The target was the zinc D-Ala-D-Ala carboxypeptidase from Bacteroidales.

Target sequence: MTPNFPLAELLRSPTAQFHSVSNLPGMDELNALMDLAVYLLQPLRNAAGCPVTVTSGYRSPQLNKIVNGAKNSQHMKGQAADCTAPCGADRLLDILQSLNIPFDQAILYRKRNFLHLSYNPSNNRRQIIIKK

Starting nanobody, numbered sequentially along the chain: EVQLVESGGGLVQTGGSLRLSCTASGSISNFLFIGWYRQVPGTQYELVAGIFSDDALLYEDSVKGRFTISRDNAKNTLYLQMNSLKPEDTGMYYCAGRVIGARRFSWGQGTQVTVSS

All structures were predicted, and the binding outcomes were computed from them rather than measured.

Trial 1, L32I/Y59D, was predicted to impair binding relative to the starting design. In the binder, L32 of CDR1 had packed against target M34, while Y59 of CDR2 had only grazed target L24. The variant could not be placed confidently on the target. Isoleucine branches closer to the backbone than leucine, and aspartate replaces a ring with a charge, so either substitution could have disturbed its loop.

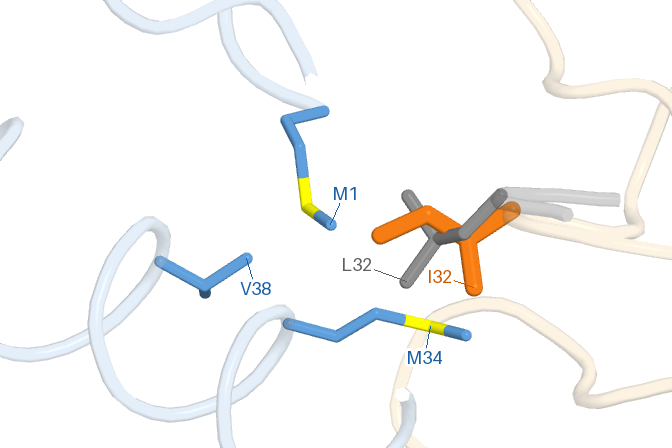
L32I near target M1, M34 and V38, with the old side chain in gray, the new one in orange and target residues in blue. Only one of the repeated predictions is pictured each time, with dashes for its possible hydrogen bonds; the text goes by what most predictions agree on, which may be fewer bonds.

In trial 2, F33M/S53V, predicted binding was reduced. Binder F33 in CDR1 had rested on target L30 and M34, whereas S53 in CDR2 had made no steady contact. No reliable pose emerged, but a flexible methionine may have covered that hydrophobic helical surface less well than a flat, rigid ring.

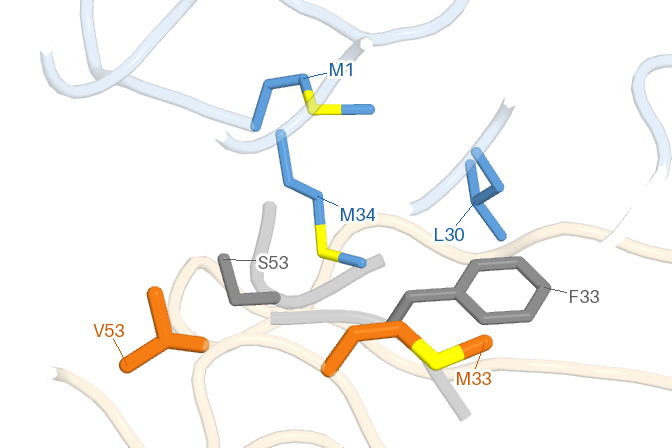
F33M/S53V with target M1, L30 and M34.

Trial 3 introduced A96G/R103P into CDR3, and the predicted effect was negative. Binder A96 had lacked a steady partner, and R103 had only brushed target N31 and P121. These faint contacts did not explain the result, and the new pose was uncertain. Glycine loosens a backbone and proline restricts it, so a change in loop shape was one possible cause.

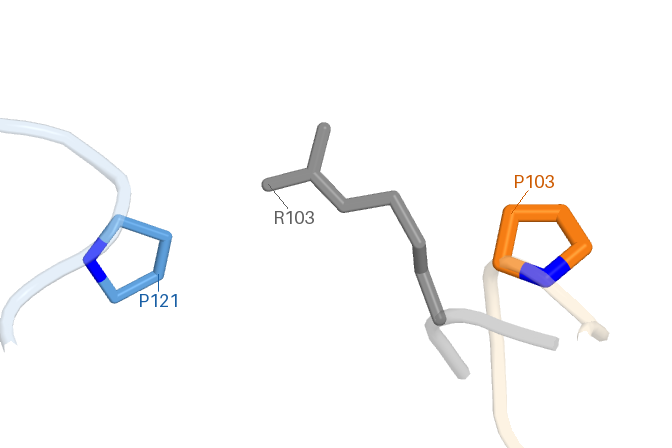
R103P beside target P121, with the variant laid onto the earlier design's pose.

The CDR2 pair S53K/Y59I, in trial 4, was predicted to be deleterious. Binder S53 had no lasting contact to lose, and Y59 had lain just within reach of target L24. With no dependable placement for the variant, the contacts offered no explanation.

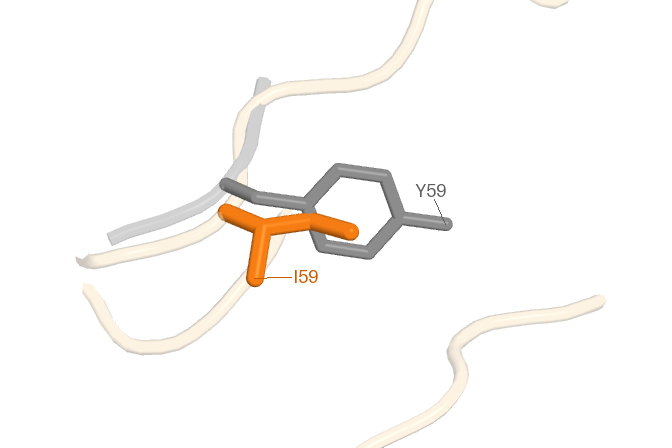
Y59I, with no target residue close enough to be drawn.

With L58V/Y59I in trial 5, the nanobody was predicted to bind worse. Unlike its peripheral neighbor Y59, binder L58 in CDR2 had packed against target L7 and L24. Valine is also hydrophobic but is a carbon shorter, and may have failed to span those leucines. This remained an inference, because the pose was unresolved and Y59I could also have contributed.

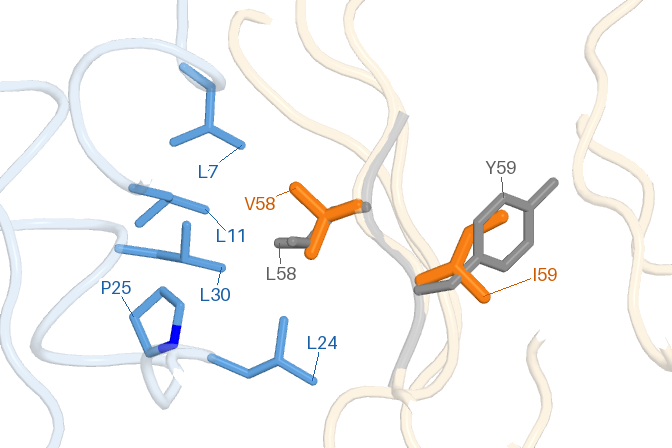
L58V/Y59I laid onto the earlier design's pose, with target L7, L11, L24, P25 and L30.

Trial 6, S53V/L58Q, was predicted to impair binding. Binder L58 gave way to a polar amide where it had met target L7 and L24, and the new contacts could not be established. Leucine side chains offer glutamine no hydrogen bonds, which suggested a poor match, although the effect of S53V was not separable.

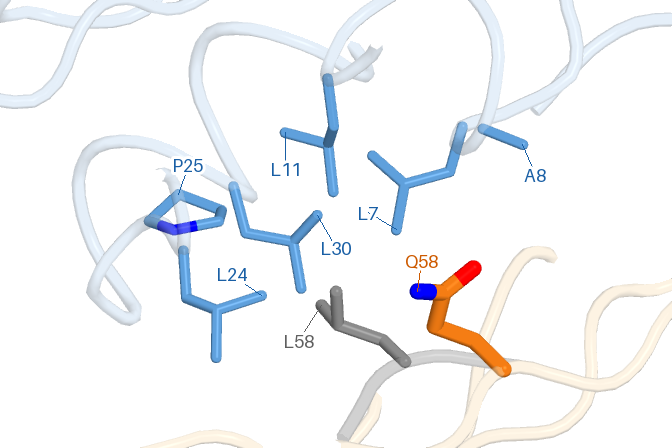
L58Q among target L7, A8, L11, L24, P25 and L30.

For trial 7, F52V/D54W in CDR2, the predicted effect was negative. Binder F52 had lain against target M1 and L7, and D54 had lightly touched target M1 and P6. The pair shrank one side chain and replaced a small acid with a bulky ring. Tryptophan may have been hard to accommodate near the start of the target chain, but without a trustworthy pose neither substitution could be singled out.

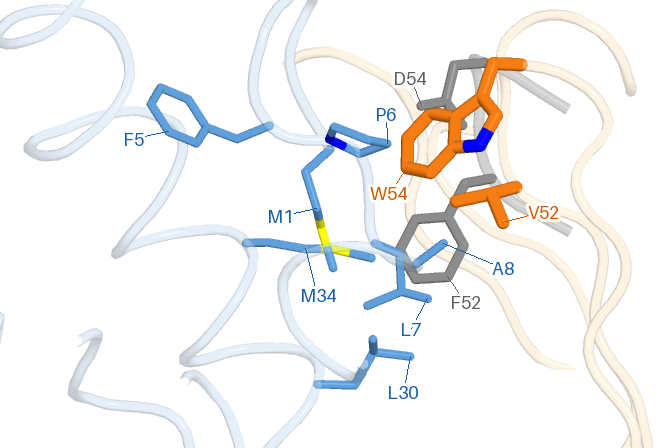
F52V/D54W with target M1, F5, P6, L7, A8, L30 and M34.

Trial 8 combined S53I/F105W, and predicted binding was reduced. Binder F105 in CDR3 had fitted against target M27, N31 and M34, which lie along one face of a helix. The variant's position was uncertain. The larger indole may have crowded that face, or isoleucine may have unsettled CDR2 at a position that had made no steady contact. The starting design remained the running best.

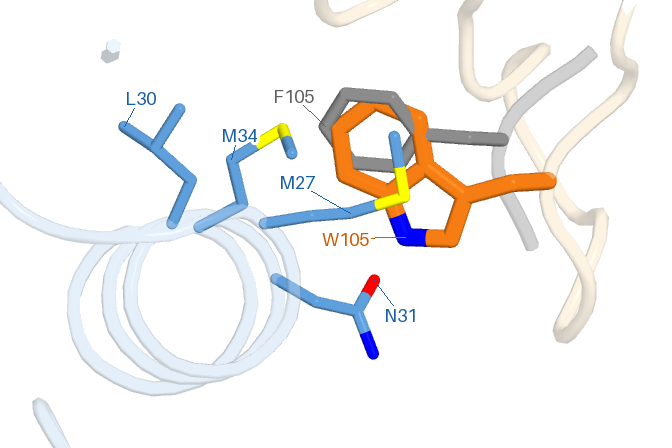
F105W with target M27, L30, N31 and M34.

Trial 9, L32M/S53A, was predicted to improve binding. Binder M32 packed against target M34 as leucine had, and A53, like the serine before it, had no steady partner. The contacts therefore did not account for the gain, though unbranched methionine may have adapted more easily to the hydrophobic surface. Both substitutions were carried forward into the new running best.

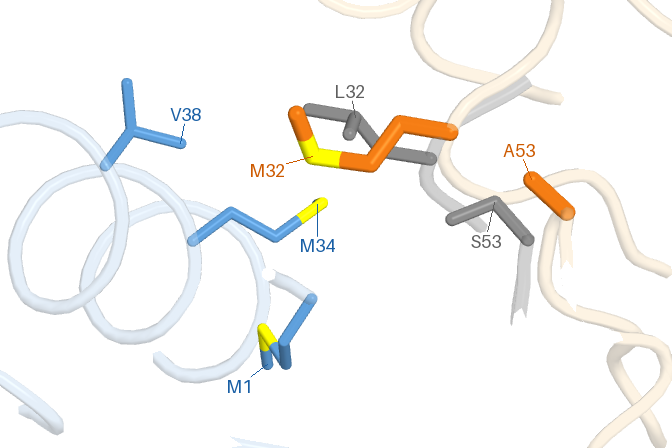
L32M/S53A with target M1, M34 and V38.

In trial 10, M32L/D55G was predicted to be deleterious relative to this new running best. The first substitution restored the binder's original leucine at the position facing target M34. The second removed a CDR2 acid that had not consistently touched the target. No confident arrangement was found, and either the loss of methionine or a more flexible loop could have been responsible.

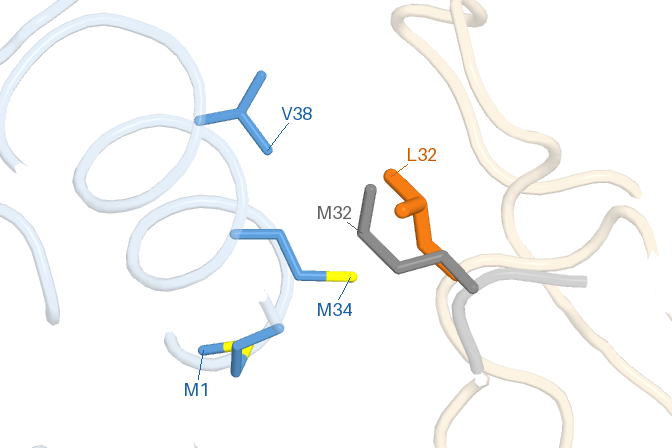
M32L near target M1, M34 and V38.

With M32L/A56T in trial 11, the design was predicted to bind far worse. Binder M32 had leaned on target M34, A56 in CDR2 had made no steady contact, and the variant's pose was unreliable. Because the preceding trial shared M32L, the larger drop hinted that a branched threonine at 56 was less well tolerated than glycine at 55.

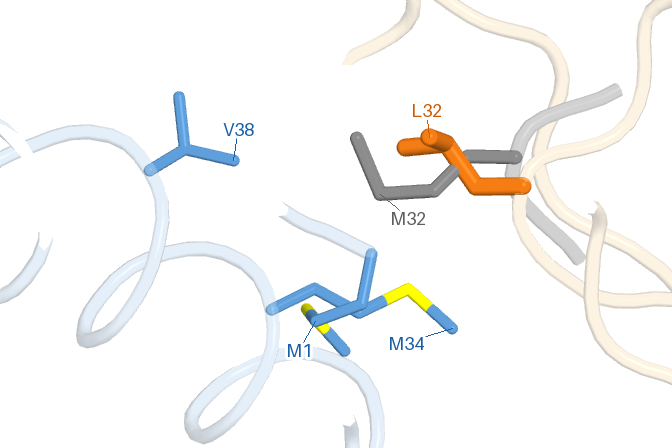
M32L alongside target M1, M34 and V38.

Trial 12, F33V/R98S, had a strongly negative predicted effect. Binder R98 in CDR3 had hydrogen-bonded to the backbone and side chain of target N31, packed against N31 and M34, and formed a salt bridge with target D35. Serine has neither the reach nor the charge to reproduce this network, and valine offers less surface than binder F33 had presented to target L30 and M34. Both losses were plausible causes, although the variant could not be positioned with confidence.

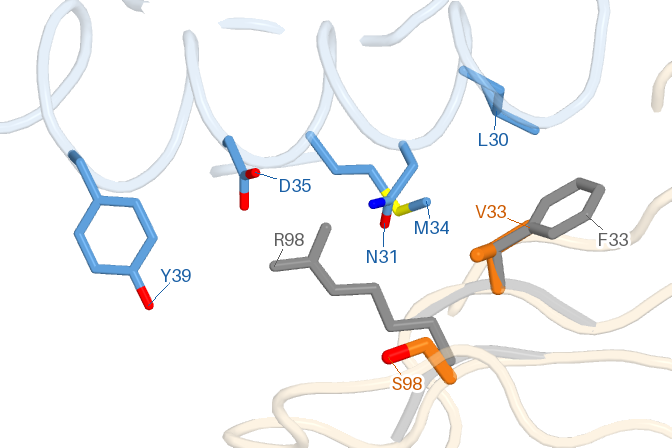
F33V/R98S laid onto the earlier design's pose, with target L30, N31, M34, D35 and Y39.

In trial 13, M32L/R98T, predicted binding was greatly reduced. Both binder residues had contacted target M34, and their replacements had no dependable pose. Threonine, short and uncharged like serine, seemed unlikely to preserve arginine's bonds to target N31 and D35. The two trials together suggested that R98 mattered, although it was never changed alone.

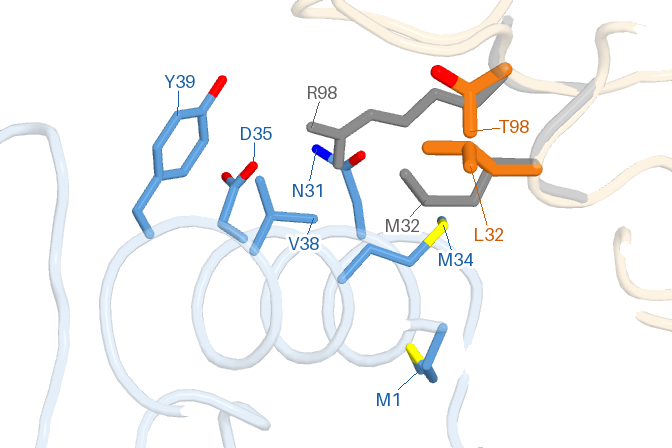
M32L/R98T laid onto the earlier design's pose, with target M1, N31, M34, D35, V38 and Y39.

Trial 14, F52A/A53N in CDR2, was predicted to be strongly beneficial. Binder A52 still packed against target L7 despite losing the ring. Where A53 had lacked a partner, N53 rested on target M1 and hydrogen-bonded to its backbone. Elsewhere in the binder, F33 gained contact with target L7, while D54 gained a hydrogen bond to the backbone of target M1 and packing against P6. The smaller residue at 52 may have let the loop settle closer, bringing its polar groups within reach of the target backbone. Neither substitution was isolated, and both passed into the running best.

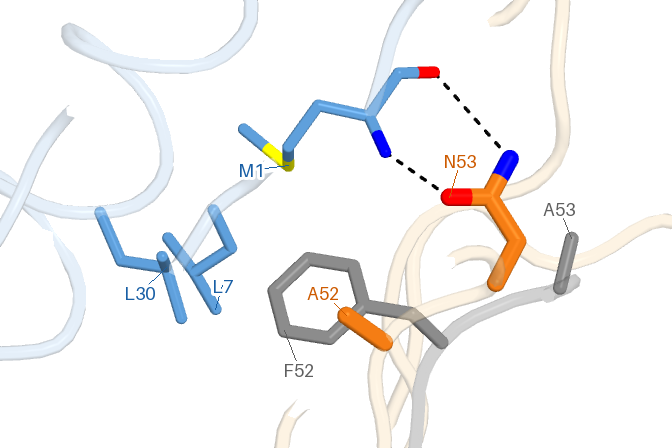
F52A/A53N with target M1, L7 and L30.

Trial 15 applied M32L/R104P to that design and was predicted to impair binding. In the running best, binder M32 now reached target M1, M34 and V38, whereas L32 retained only M34. Position 104 in the binder's CDR3 made no steady contact as either arginine or proline. The lost packing suggested that methionine's length was useful, though proline could also have strained CDR3.

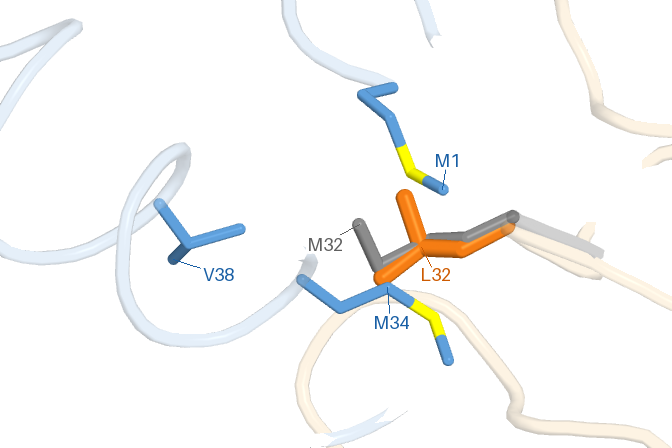
M32L shown with target M1, M34 and V38.

For A56Q/L58K in trial 16, the predicted effect was strongly negative. Binder A56 had by then come to rest on target L7, and L58 had nestled against target L7, L11 and L24. The variant yielded no convincing pose. A larger polar residue and a charged one were probably ill suited to this leucine cluster, where burial would strip away their water with little compensation.

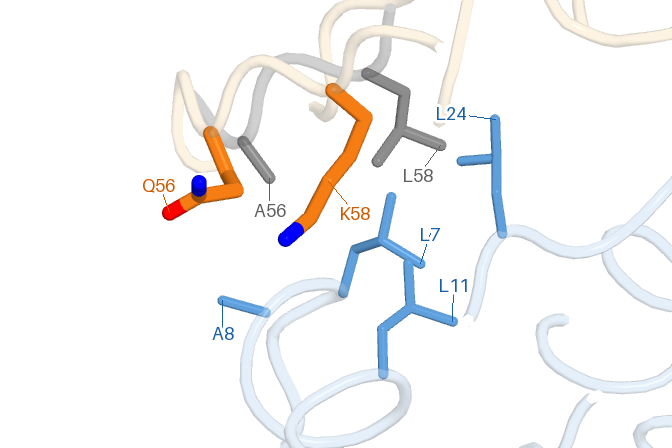
A56Q/L58K with target L7, A8, L11 and L24.

With D54S/L58P in trial 17, the nanobody was predicted to bind far worse. Binder D54 had hydrogen-bonded to the backbone of target M1 and L7 and packed against P6, but S54 held no steady contact. Binder P58 merely skimmed target L24, where leucine had engaged L7, L11 and L24, and binder A56 also lost target L7. New packing of binder L57, E60 and F105 against target L7, L24 and L30, respectively, did not compensate. The pattern suggested that CDR2 had shifted as its polar and hydrophobic anchors were removed.

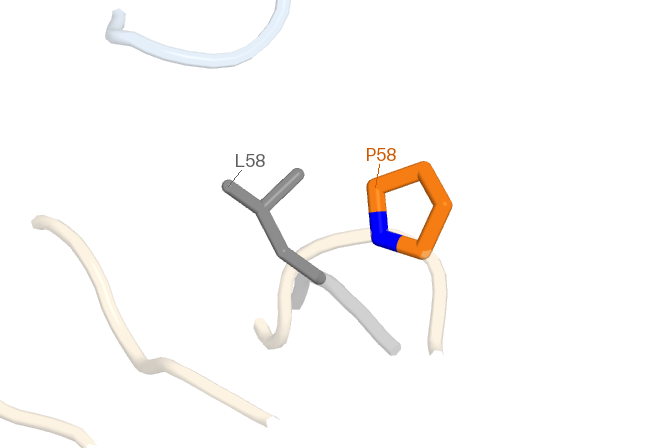
L58P, with the old binder laid onto the new pose and no target residue close enough to be drawn.

The overall best was the design from trial 14, which carried L32M/F52A/S53N relative to the start. It was predicted to bind far better than the starting nanobody, and its interface was modelled with confidence.

Final sequence: EVQLVESGGGLVQTGGSLRLSCTASGSISNFMFIGWYRQVPGTQYELVAGIANDDALLYEDSVKGRFTISRDNAKNTLYLQMNSLKPEDTGMYYCAGRVIGARRFSWGQGTQVTVSS

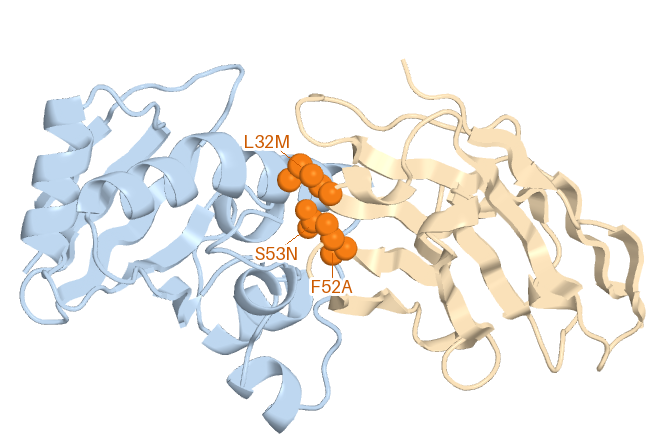
The whole final complex, with the target in pale blue, the binder in pale orange and the side chains that differ from the start as orange spheres.

Taken together, the predictions favored broad hydrophobic packing with polar anchors in CDR2 and CDR3. In CDR1, they favored a long, flexible methionine at 32 against target M1, M34 and V38, and an aromatic F33 against target L7, L30 and M34. Binder F105 covered target M27, N31 and M34, while the framework aromatics Y37 and W107, which were never varied, also met M27. A long, positively charged R98 tied the binder to target N31 and D35. Binder R103 added a hydrogen bond from its backbone to target N31 and packed against target Y39.

In CDR2, the predictions favored small alanines at 52 and 56 against target L7, and a leucine at 58 against target L7, L11 and L24. Binder N53 and D54 supplied short polar side chains for hydrogen bonding to the backbone near the start of the target chain.

The predictions disfavored designs with a shorter, polar, charged or proline residue at binder position 58, a short neutral residue at 98, no ring at 33, or a replacement for D54. Designs with tryptophan at 105, larger residues at 56, proline at 103 or 104, substitutions of Y59 or a return to leucine at 32 were also predicted to bind worse. Because substitutions always came in pairs, each of these single-position preferences remained an inference.